Biochemist: The target is a biotin–[biotin carboxyl-carrier protein] ligase from Spirochaetota: MFPSRIFNKEITESTMLDAREALNSGFGHGTLCTACRQTRGRGRVSGRRWIDDGRGALLFTIILEKRSITTSFPLTQLLALALCRWLEHGYGLTPRIKWPNDVLVNGEKIAGILVEMEGDYLLGGMGVNVLQEEFPANLRRPAVSLKQALQQKGAGSMDSLSPDKELYPLLLELESLIKESPGIAEIESRLMGLNEPVAVKLGDPSRNEVLKGILTGLNNDGALLISSPDGEQRAVYSGEIEQLQPPVEDSYQL

The starting design is a 65-residue minibinder: MTKKEISLIEYKEFMKVFNKKIKGLTLMVYNESASKEERKDALKGVGTLNAIGRARYDRYLEEQK

In silico complex, binder last:
């Protein structure tokens, strides 16, 4: 699956909105919308439209027919795994998946994923930090770019590193994953918090509920399997995971 | 019964035992009266048991082909 069509912008409000517009205009499966910068949430940054922090990320949304995906895993997990495969093979990094929609390197967020549905289509959005040299200090989770992660490994100059060059290898991995289901173990082995105590903020917006327990894996639909402190096994389909500090033996050292 | 039906029955029996063991280990991890070492060992046991469970599930899937 190479994209059948690419719409690229220097600056857009959101690649997700661009993908919806493309779908409404009759462009379907395999259509990719990319941008160098998204302006959503940028109201406080004066003069920043020229800059370049927006040029350091790979930002895209791809349109996929639901029926093209032959696996029961959510597209969020297939996108996350595609990125993990590429980071491992291409760069020797060890990424982790923070369920449901983040990819981490060394505990810091390198990518975020958002999937929306429209009729018989899924719109798979991803932002990957590639060239950024710094991030605002007030993020909910510390962020990292591919450039920074490679510098932390002691790699030399990264002159050839470019968001555009990361796109096609990532799409090749995604194409493989939509055609042939990964094993559960491939996703599970990369989960942040597997076999550890975790807290999951549940997705019911009318409640601020937290489920604590041991993350034991995923089911075939990509739900988290949590073994609760009362011994009950629960499947969580919506929410946000946060790893708890493990029981400290030493504590532990971590 | 077919081979596939037998395989499903055997997998369900395995899962009953597996789920009881996971439950027991989880209760130990969160047992405030247990020693730190006992709770740590129980947590390691969850990981070991999960690996066994995953291997058994993969065998079940192969038997269904």
């Amino acid at each position: 699956m190479f994209p059948s069509r690419i719409f690229n912008k220097e600056i857009t409000e959101s690649t997700m909105l661009d993908a919806r517009e493309a779908l409404n205009s009759g462009f379907g499966h395999g259509t990719l919308c990319t941008a160098c910068r998204q302006t959503r949430g940028r109201g406080r940054v004066s003069g920043r439209r020229w800059i370049d922090d927006g040029r350091g990320a790979l930002l895209f949304t791809i349109i996929l027919e639901k029926r093209s995906i032959t696996t029961s895993f959510p597209l969020t997990q297939l996108l996350a795994l595609a990125l993990c495969r590429w980071l491992e093979h291409g760069y020797g990094l060890t990424p982790r998946i923070k369920w449901p929609n983040d990819v981490l390197v060394n505990g810091e967020k390198i990518a975020g994923i958002l999937v929306e549905m429209e009729g018989d289509y899924l719109l798979g959005g991803m932002g990957v930090n590639v060239l950024q040299e710094e991030f605002p200090a007030n993020l909910r989770r510390p962020a990292v770019s591919l450039k920074q992660a490679l510098q932390q490994k002691g790699a030399g100059s990264m002159d050839s590193l470019s968001p555009d060059k990361e796109l096609y290898p990532l799409l090749l991995e995604l194409e493989s994953l939509i055609k042939e289901s990964p094993g559960i173990a491939e996703i599970e082995s990369r989960l942040m918090g597997l076999n550890e105590p975790v807290a999951v903020k549940l997705g019911d917006p009318s409640r601020n509920e937290v489920l604590k327990g041991i993350l034991t894996g995923l089911n075939n639909d990509g739900a988290l399997l949590i073994s609760s402190p009362d011994g009950e096994q629960r499947a969580v389909y919506s929410g946000e995971i946060e790893q708890l500090q493990p029981p400290v033996e030493d504590s532990y050292q971590l | 019964m077919t081979k596939k039906e037998i395989s499903l029955i055997e997998y369900k029996e395995f899962m009953k035992v597996f789920n009881k063991k996971i439950k027991g280990l989880t209760l130990m991890v969160y047992n405030e009266s247990a020693s730190k070492e006992e709770r740590k060992d129980a947590l390691k046991g969850v990981g070991t048991l999960n690996a066994i469970g995953r291997a058994r599930y993969d065998r079940y899937l192969e038997e269904q082909k």

Where do they meet?

Structural biologist: The binder's two helices lie across target strands bearing N195, P197, I214, T216 and S227, and reach nearby loops and a helix carrying I184 and E188. All structures and effects here are computer predictions, with no binding measured. Each mutant is compared with the template, the best design so far.

Biochemist: Is binding lost with I to V at binder position 22 and R to K at 54?

Structural biologist: Yes, predicted binding falls sharply, and no reliable pose emerges. In the template, I22 on helix 1 grazes target S227 and Q233, while R54 on helix 2 lies against I184 and forms a salt bridge with E188. Lysine keeps the charge with less reach, but either mutation could be responsible.

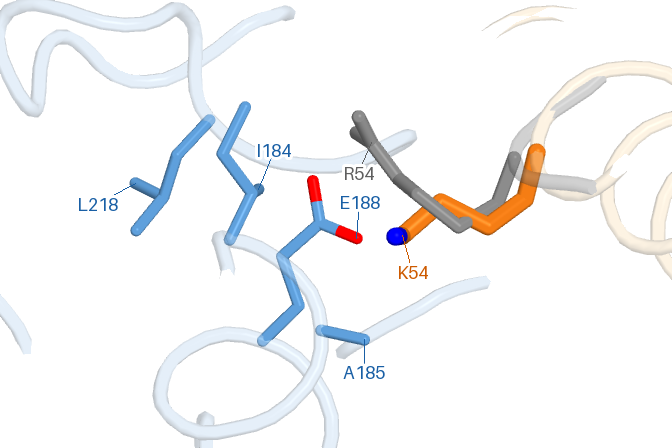
R to K at 54, overlaid on the template's pose near I184 and E188, with the old side chain gray, the new one orange and target residues blue. Here and below, any dashes link polar atoms that lie close in one sampled model; the text goes by what most predictions agree on, which may be fewer bonds.

Biochemist: With L to M at position 27, on helix 1, is the mutant stronger or weaker?

Structural biologist: Neither; it is predicted to bind equivalently. Leucine rests against target D230, while methionine brushes P229 and G231. This loop seems to accept either.

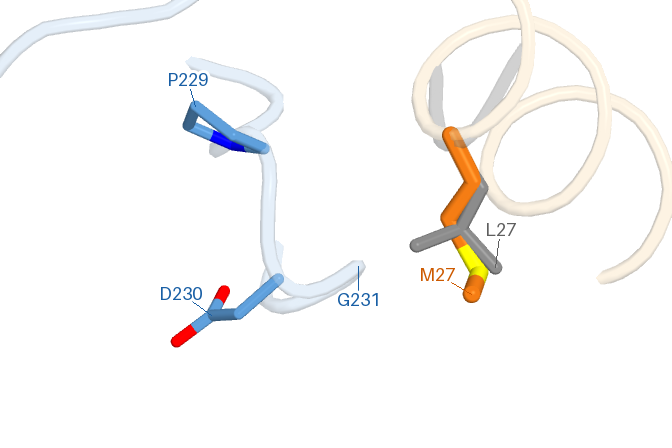
L to M at 27, near target P229, D230 and G231.

Biochemist: What does R to Q at position 54 do to affinity?

Structural biologist: It lowers predicted affinity greatly, leaving the pose uncertain. Neutral glutamine cannot reproduce the salt bridge to target E188, which may explain the loss.

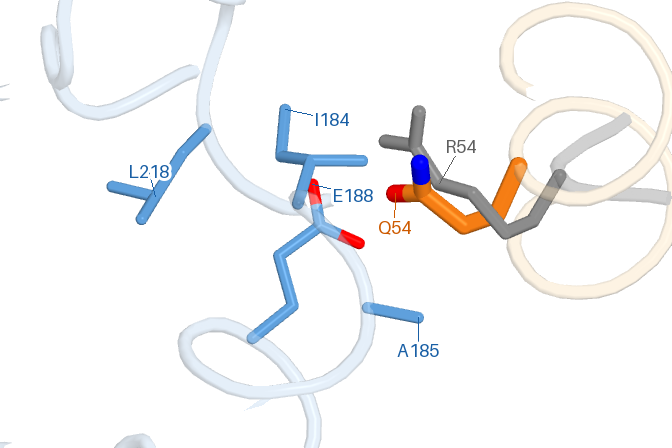
R to Q at 54, near target I184 and E188.

Biochemist: Is binding lost with V to Y at position 29, on helix 1?

Structural biologist: No, predicted binding improves. Valine touches only target I214, whereas tyrosine also reaches P197. Covering more of this hydrophobic patch apparently outweighs losing binder Y30's hydrogen bond to the G213 backbone. Y29 enters the template.

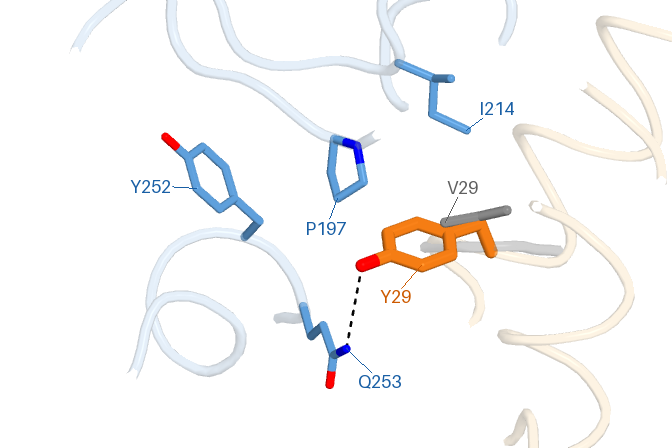
V to Y at 29, near target P197 and I214.

Biochemist: Do I to M at position 22 and D to E at 58 make a stronger binder or a weaker one?

Structural biologist: A stronger one, by prediction, and both are carried forward. Isoleucine skims target T216 and S227, while flexible methionine settles against T216. Neither acid at 58, on helix 2, makes a lasting contact. The closer fit may help, but the two effects can't be separated.

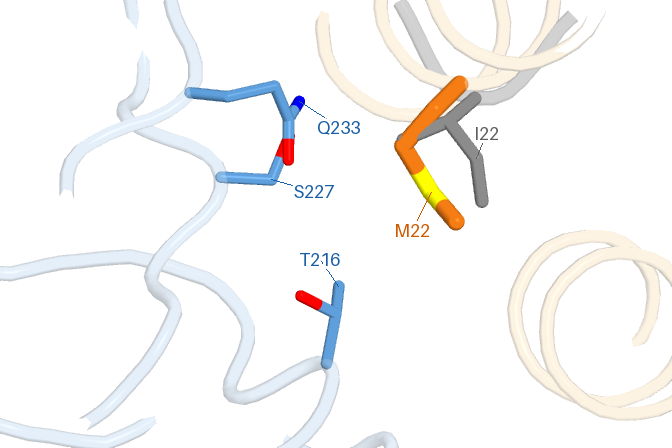
I to M at 22, near target T216, S227 and Q233.

Biochemist: How does R to Y at position 54 affect affinity?

Structural biologist: Predicted affinity drops steeply. Tyrosine meets target A185 and hydrogen-bonds to E188, but gives up the I184 contact and the salt bridge. A neutral hydrogen bond seems a poor substitute for arginine's charged group.

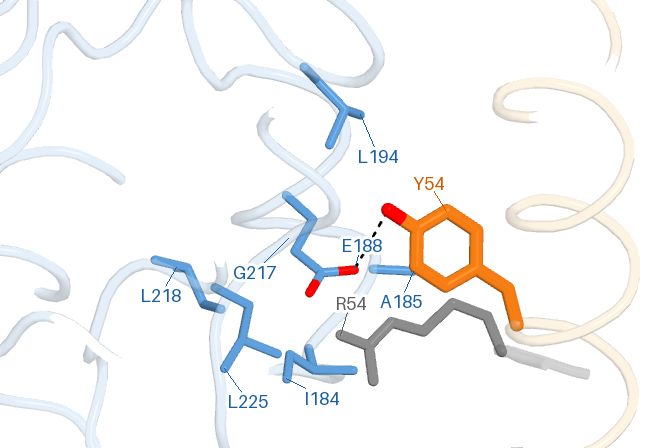
R to Y at 54, near target I184, A185 and E188.

Biochemist: Does binding suffer with K to E at position 40, on helix 2?

Structural biologist: No, it's preserved in the prediction. K40 pairs with target E249 in the starting design, but in this template neither it nor glutamate holds a steady contact, probably why reversing the charge matters little.

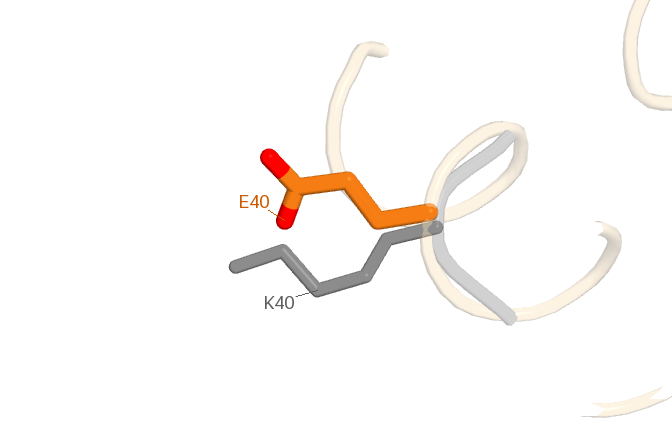
K to E at 40, with no target residue close enough to draw.

Biochemist: Is the mutant with S to N at position 35 stronger or weaker?

Structural biologist: Neither; expected binding is about the same. This position lies in the loop between the binder's helices, and neither polar side chain engages the target consistently.

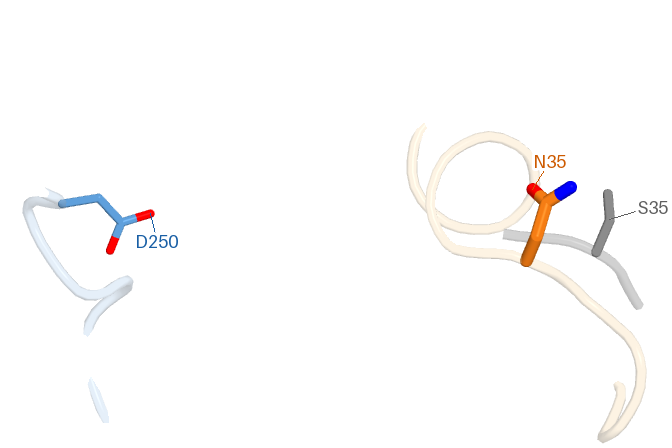
S to N at 35, with target D250.

Biochemist: What does Y to V at position 29 do to affinity?

Structural biologist: It lowers it in the prediction. Valine keeps target I214 but loses P197, supporting the idea that the ring helps by spanning both.

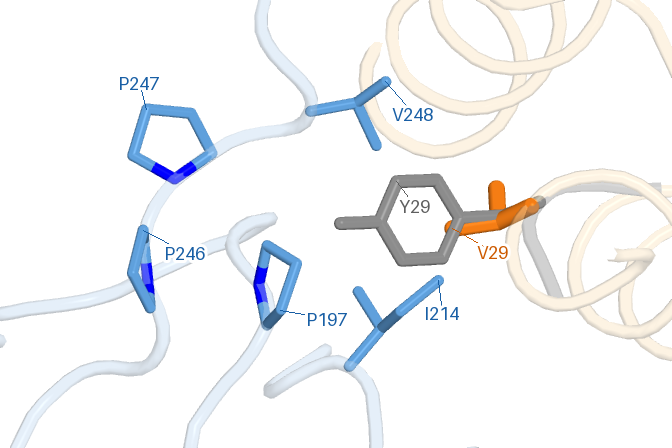
Y to V at 29, near target P197 and I214.

Biochemist: Is binding lost with Y to V at position 29 plus Y to F at 30?

Structural biologist: Yes, predicted binding declines. Valine again misses target P197. Phenylalanine keeps G213 and P229 but leaves I214, as does binder L43. Since the valine alone is already unfavorable, I can't blame the missing hydroxyl at 30.

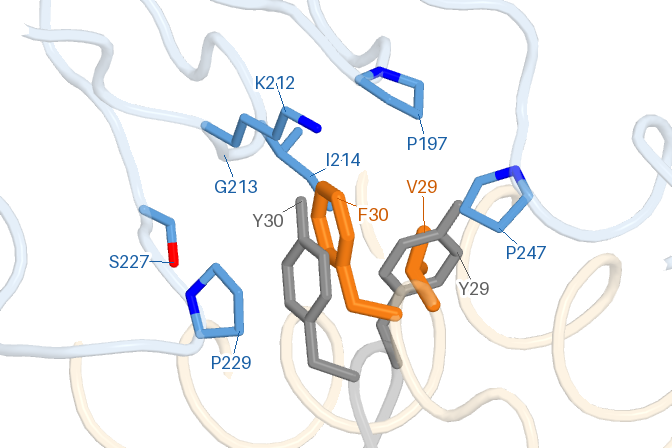
Y to F at 30 and Y to V at 29, near target P197, G213, I214 and P229.

Biochemist: Do A to I at position 34 and L to K at 43 give a stronger binder or a weaker one?

Structural biologist: A far weaker one is predicted, without a dependable pose. A34, in the binder's loop, has no stable target contact, whereas L43 on helix 2 covers P197 and I214. A charge on that hydrophobic patch is the likelier cause, though it isn't isolated.

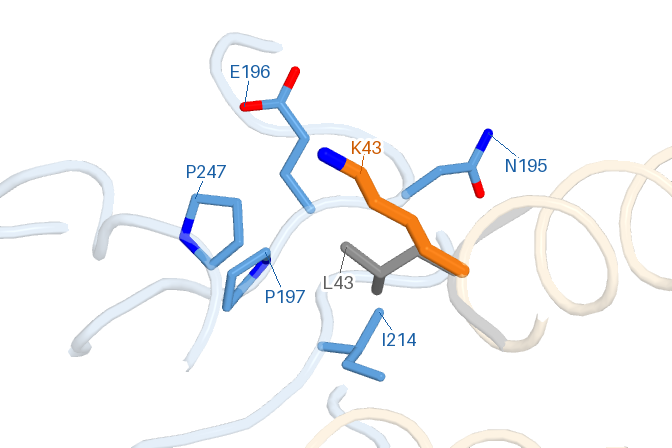
L to K at 43, overlaid on the template's pose near target P197 and I214.

Biochemist: What happens to affinity with L to V at position 27 and N to F at 50?

Structural biologist: Computed affinity falls a long way, and the binder can't be placed reliably. In the template, L27 touches target D230 and G231, while N50 on helix 2 hydrogen-bonds to N195 and the T216 backbone. Phenylalanine cannot make those bonds and may crowd the site, although the shorter valine could contribute.

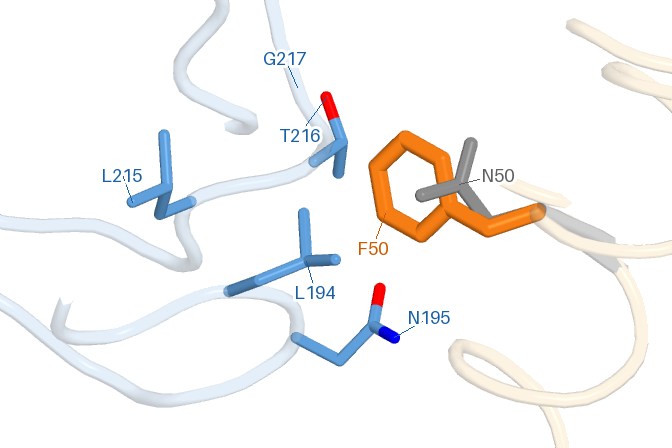
N to F at 50, overlaid on the template's pose near target N195 and T216.

Biochemist: Does binding suffer with Y to L at position 29 and Y to F at 30?

Structural biologist: Yes, severely, according to the prediction. Leucine holds only target I214, the pose shifts, and F30 extends its contacts to P197, K212 and L244. Binder L43 and V46 both leave I214, so the ring's new contacts may come at the expense of helix 2's fit.

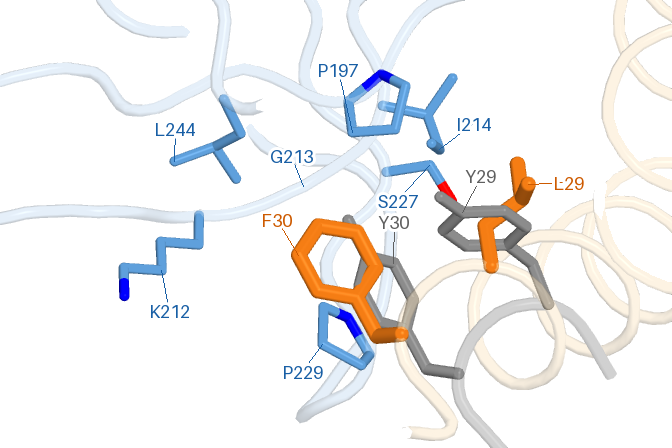
Y to F at 30 and Y to L at 29, near target P197, K212, I214 and L244.

Biochemist: With G to P at position 24, on helix 1, is the mutant stronger or weaker?

Structural biologist: Stronger in the prediction, so it becomes the template. Neither residue contacts the target steadily. Elsewhere, binder Y57 gains target N219 and a hydrogen bond to the N220 backbone, and E58 reaches I184. Meanwhile M22 leaves T216, T26 leaves I214 and R54 leaves I184. Proline usually bends a helix and might reseat the binder, but the contacts don't settle why it helps.

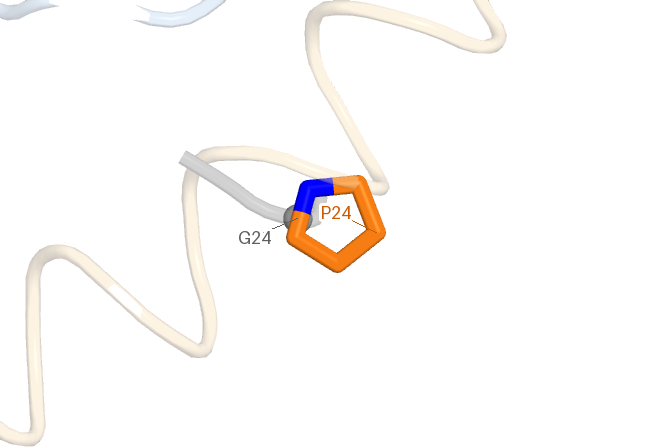
G to P at 24, with no target residue close enough to draw.

Biochemist: What do M to R at position 22 and V to L at 46 do to affinity?

Structural biologist: They lower predicted affinity drastically, with no trustworthy pose. In the template, M22 only grazes target S227, and V46 on helix 2 sits against I214. The new charge or leucine's extra bulk could disrupt the fit.

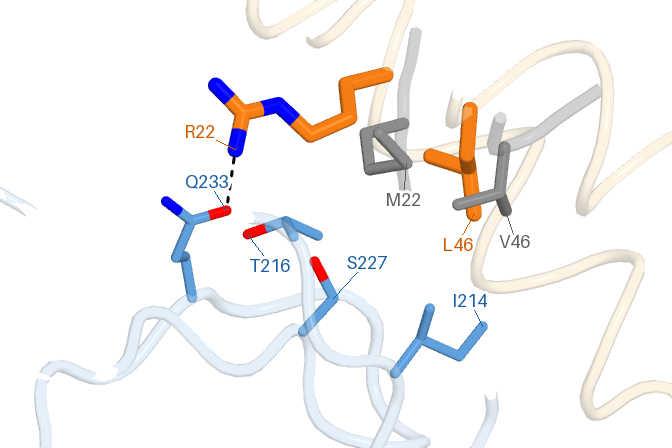
M to R at 22 and V to L at 46, near target I214, T216 and S227.

Biochemist: Is binding lost with K to N at position 36 and L to E at 61, both on helix 2?

Structural biologist: Yes, modelled binding declines. K36 has no steady partner, and asparagine only brushes target V248, E249 and Y252. L61 touches I184 and N220, whereas glutamate just skims N220, and binder Y57 and E58 lose their recently gained contacts. Less hydrophobic cover on I184 is a plausible cause.

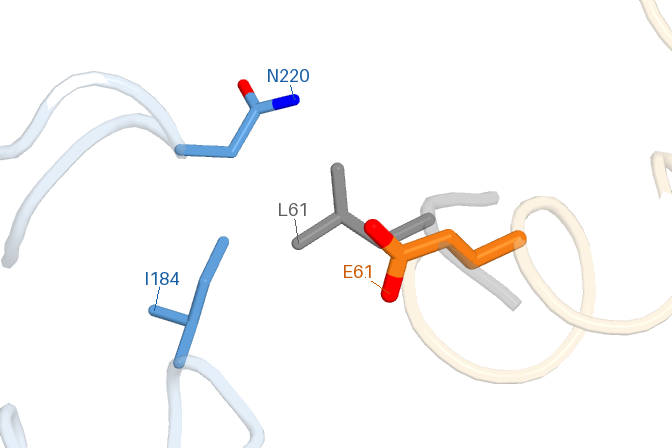
L to E at 61, near target I184 and N220.

Biochemist: Does N to A at position 50 make a stronger binder or a weaker one?

Structural biologist: A much weaker one, by prediction. Alanine still touches target T216 but loses the hydrogen bonds to its backbone and to N195. Binder R54 and Y57 also lose their bonds to the L218 and N220 backbones. Alanine adds no bulk, so the amide itself appears important.

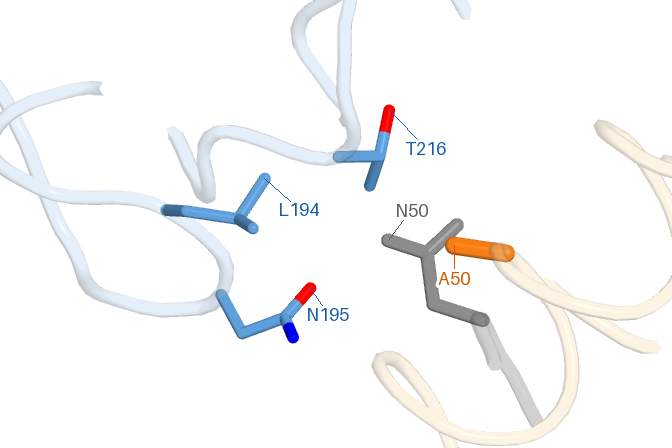
N to A at 50, near target L194, N195 and T216.

Biochemist: Which design is best overall?

Structural biologist: The one with I to M at 22, G to P at 24, V to Y at 29 and D to E at 58. It is predicted to bind far better than the start, with a confidently modelled interface: MTKKEISLIEYKEFMKVFNKKMKPLTLMYYNESASKEERKDALKGVGTLNAIGRARYERYLEEQK

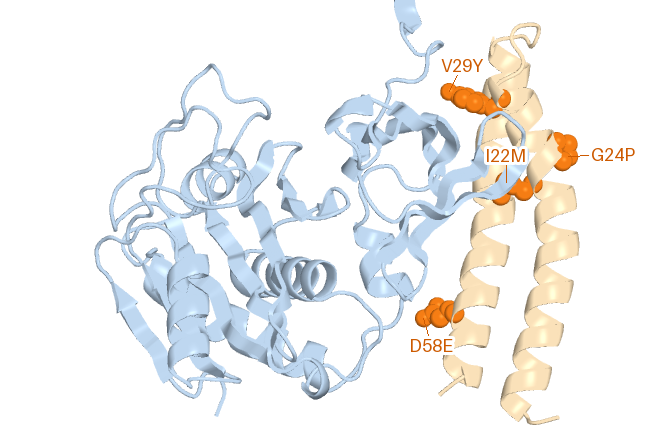
The final complex, with the target pale blue, the binder pale orange and side chains that differ from the start as orange spheres.

Biochemist: So what does this target want from a binder?

Structural biologist: The predictions favor hydrophobic cover over target P197 and I214, with a tyrosine at binder position 29 spanning both. They also favor asparagine at 50 for hydrogen bonds to N195 and T216, and arginine at 54 for the salt bridge to E188. Single mutations support these choices, as they do proline at 24, which seems to act indirectly.

Paired mutations more tentatively favor keeping Y30, L43 and V46 around target I214, L61 against I184, and M22 with E58. Binder T26 and Y57 add hydrogen bonds to S227 and N220, though neither is varied. Positions 27, 35 and 40 tolerate the single swaps tried. The predictions argue against shrinking the side chain at 29, removing the amide at 50 or the charge at 54, and probably against putting charges on the hydrophobic contacts.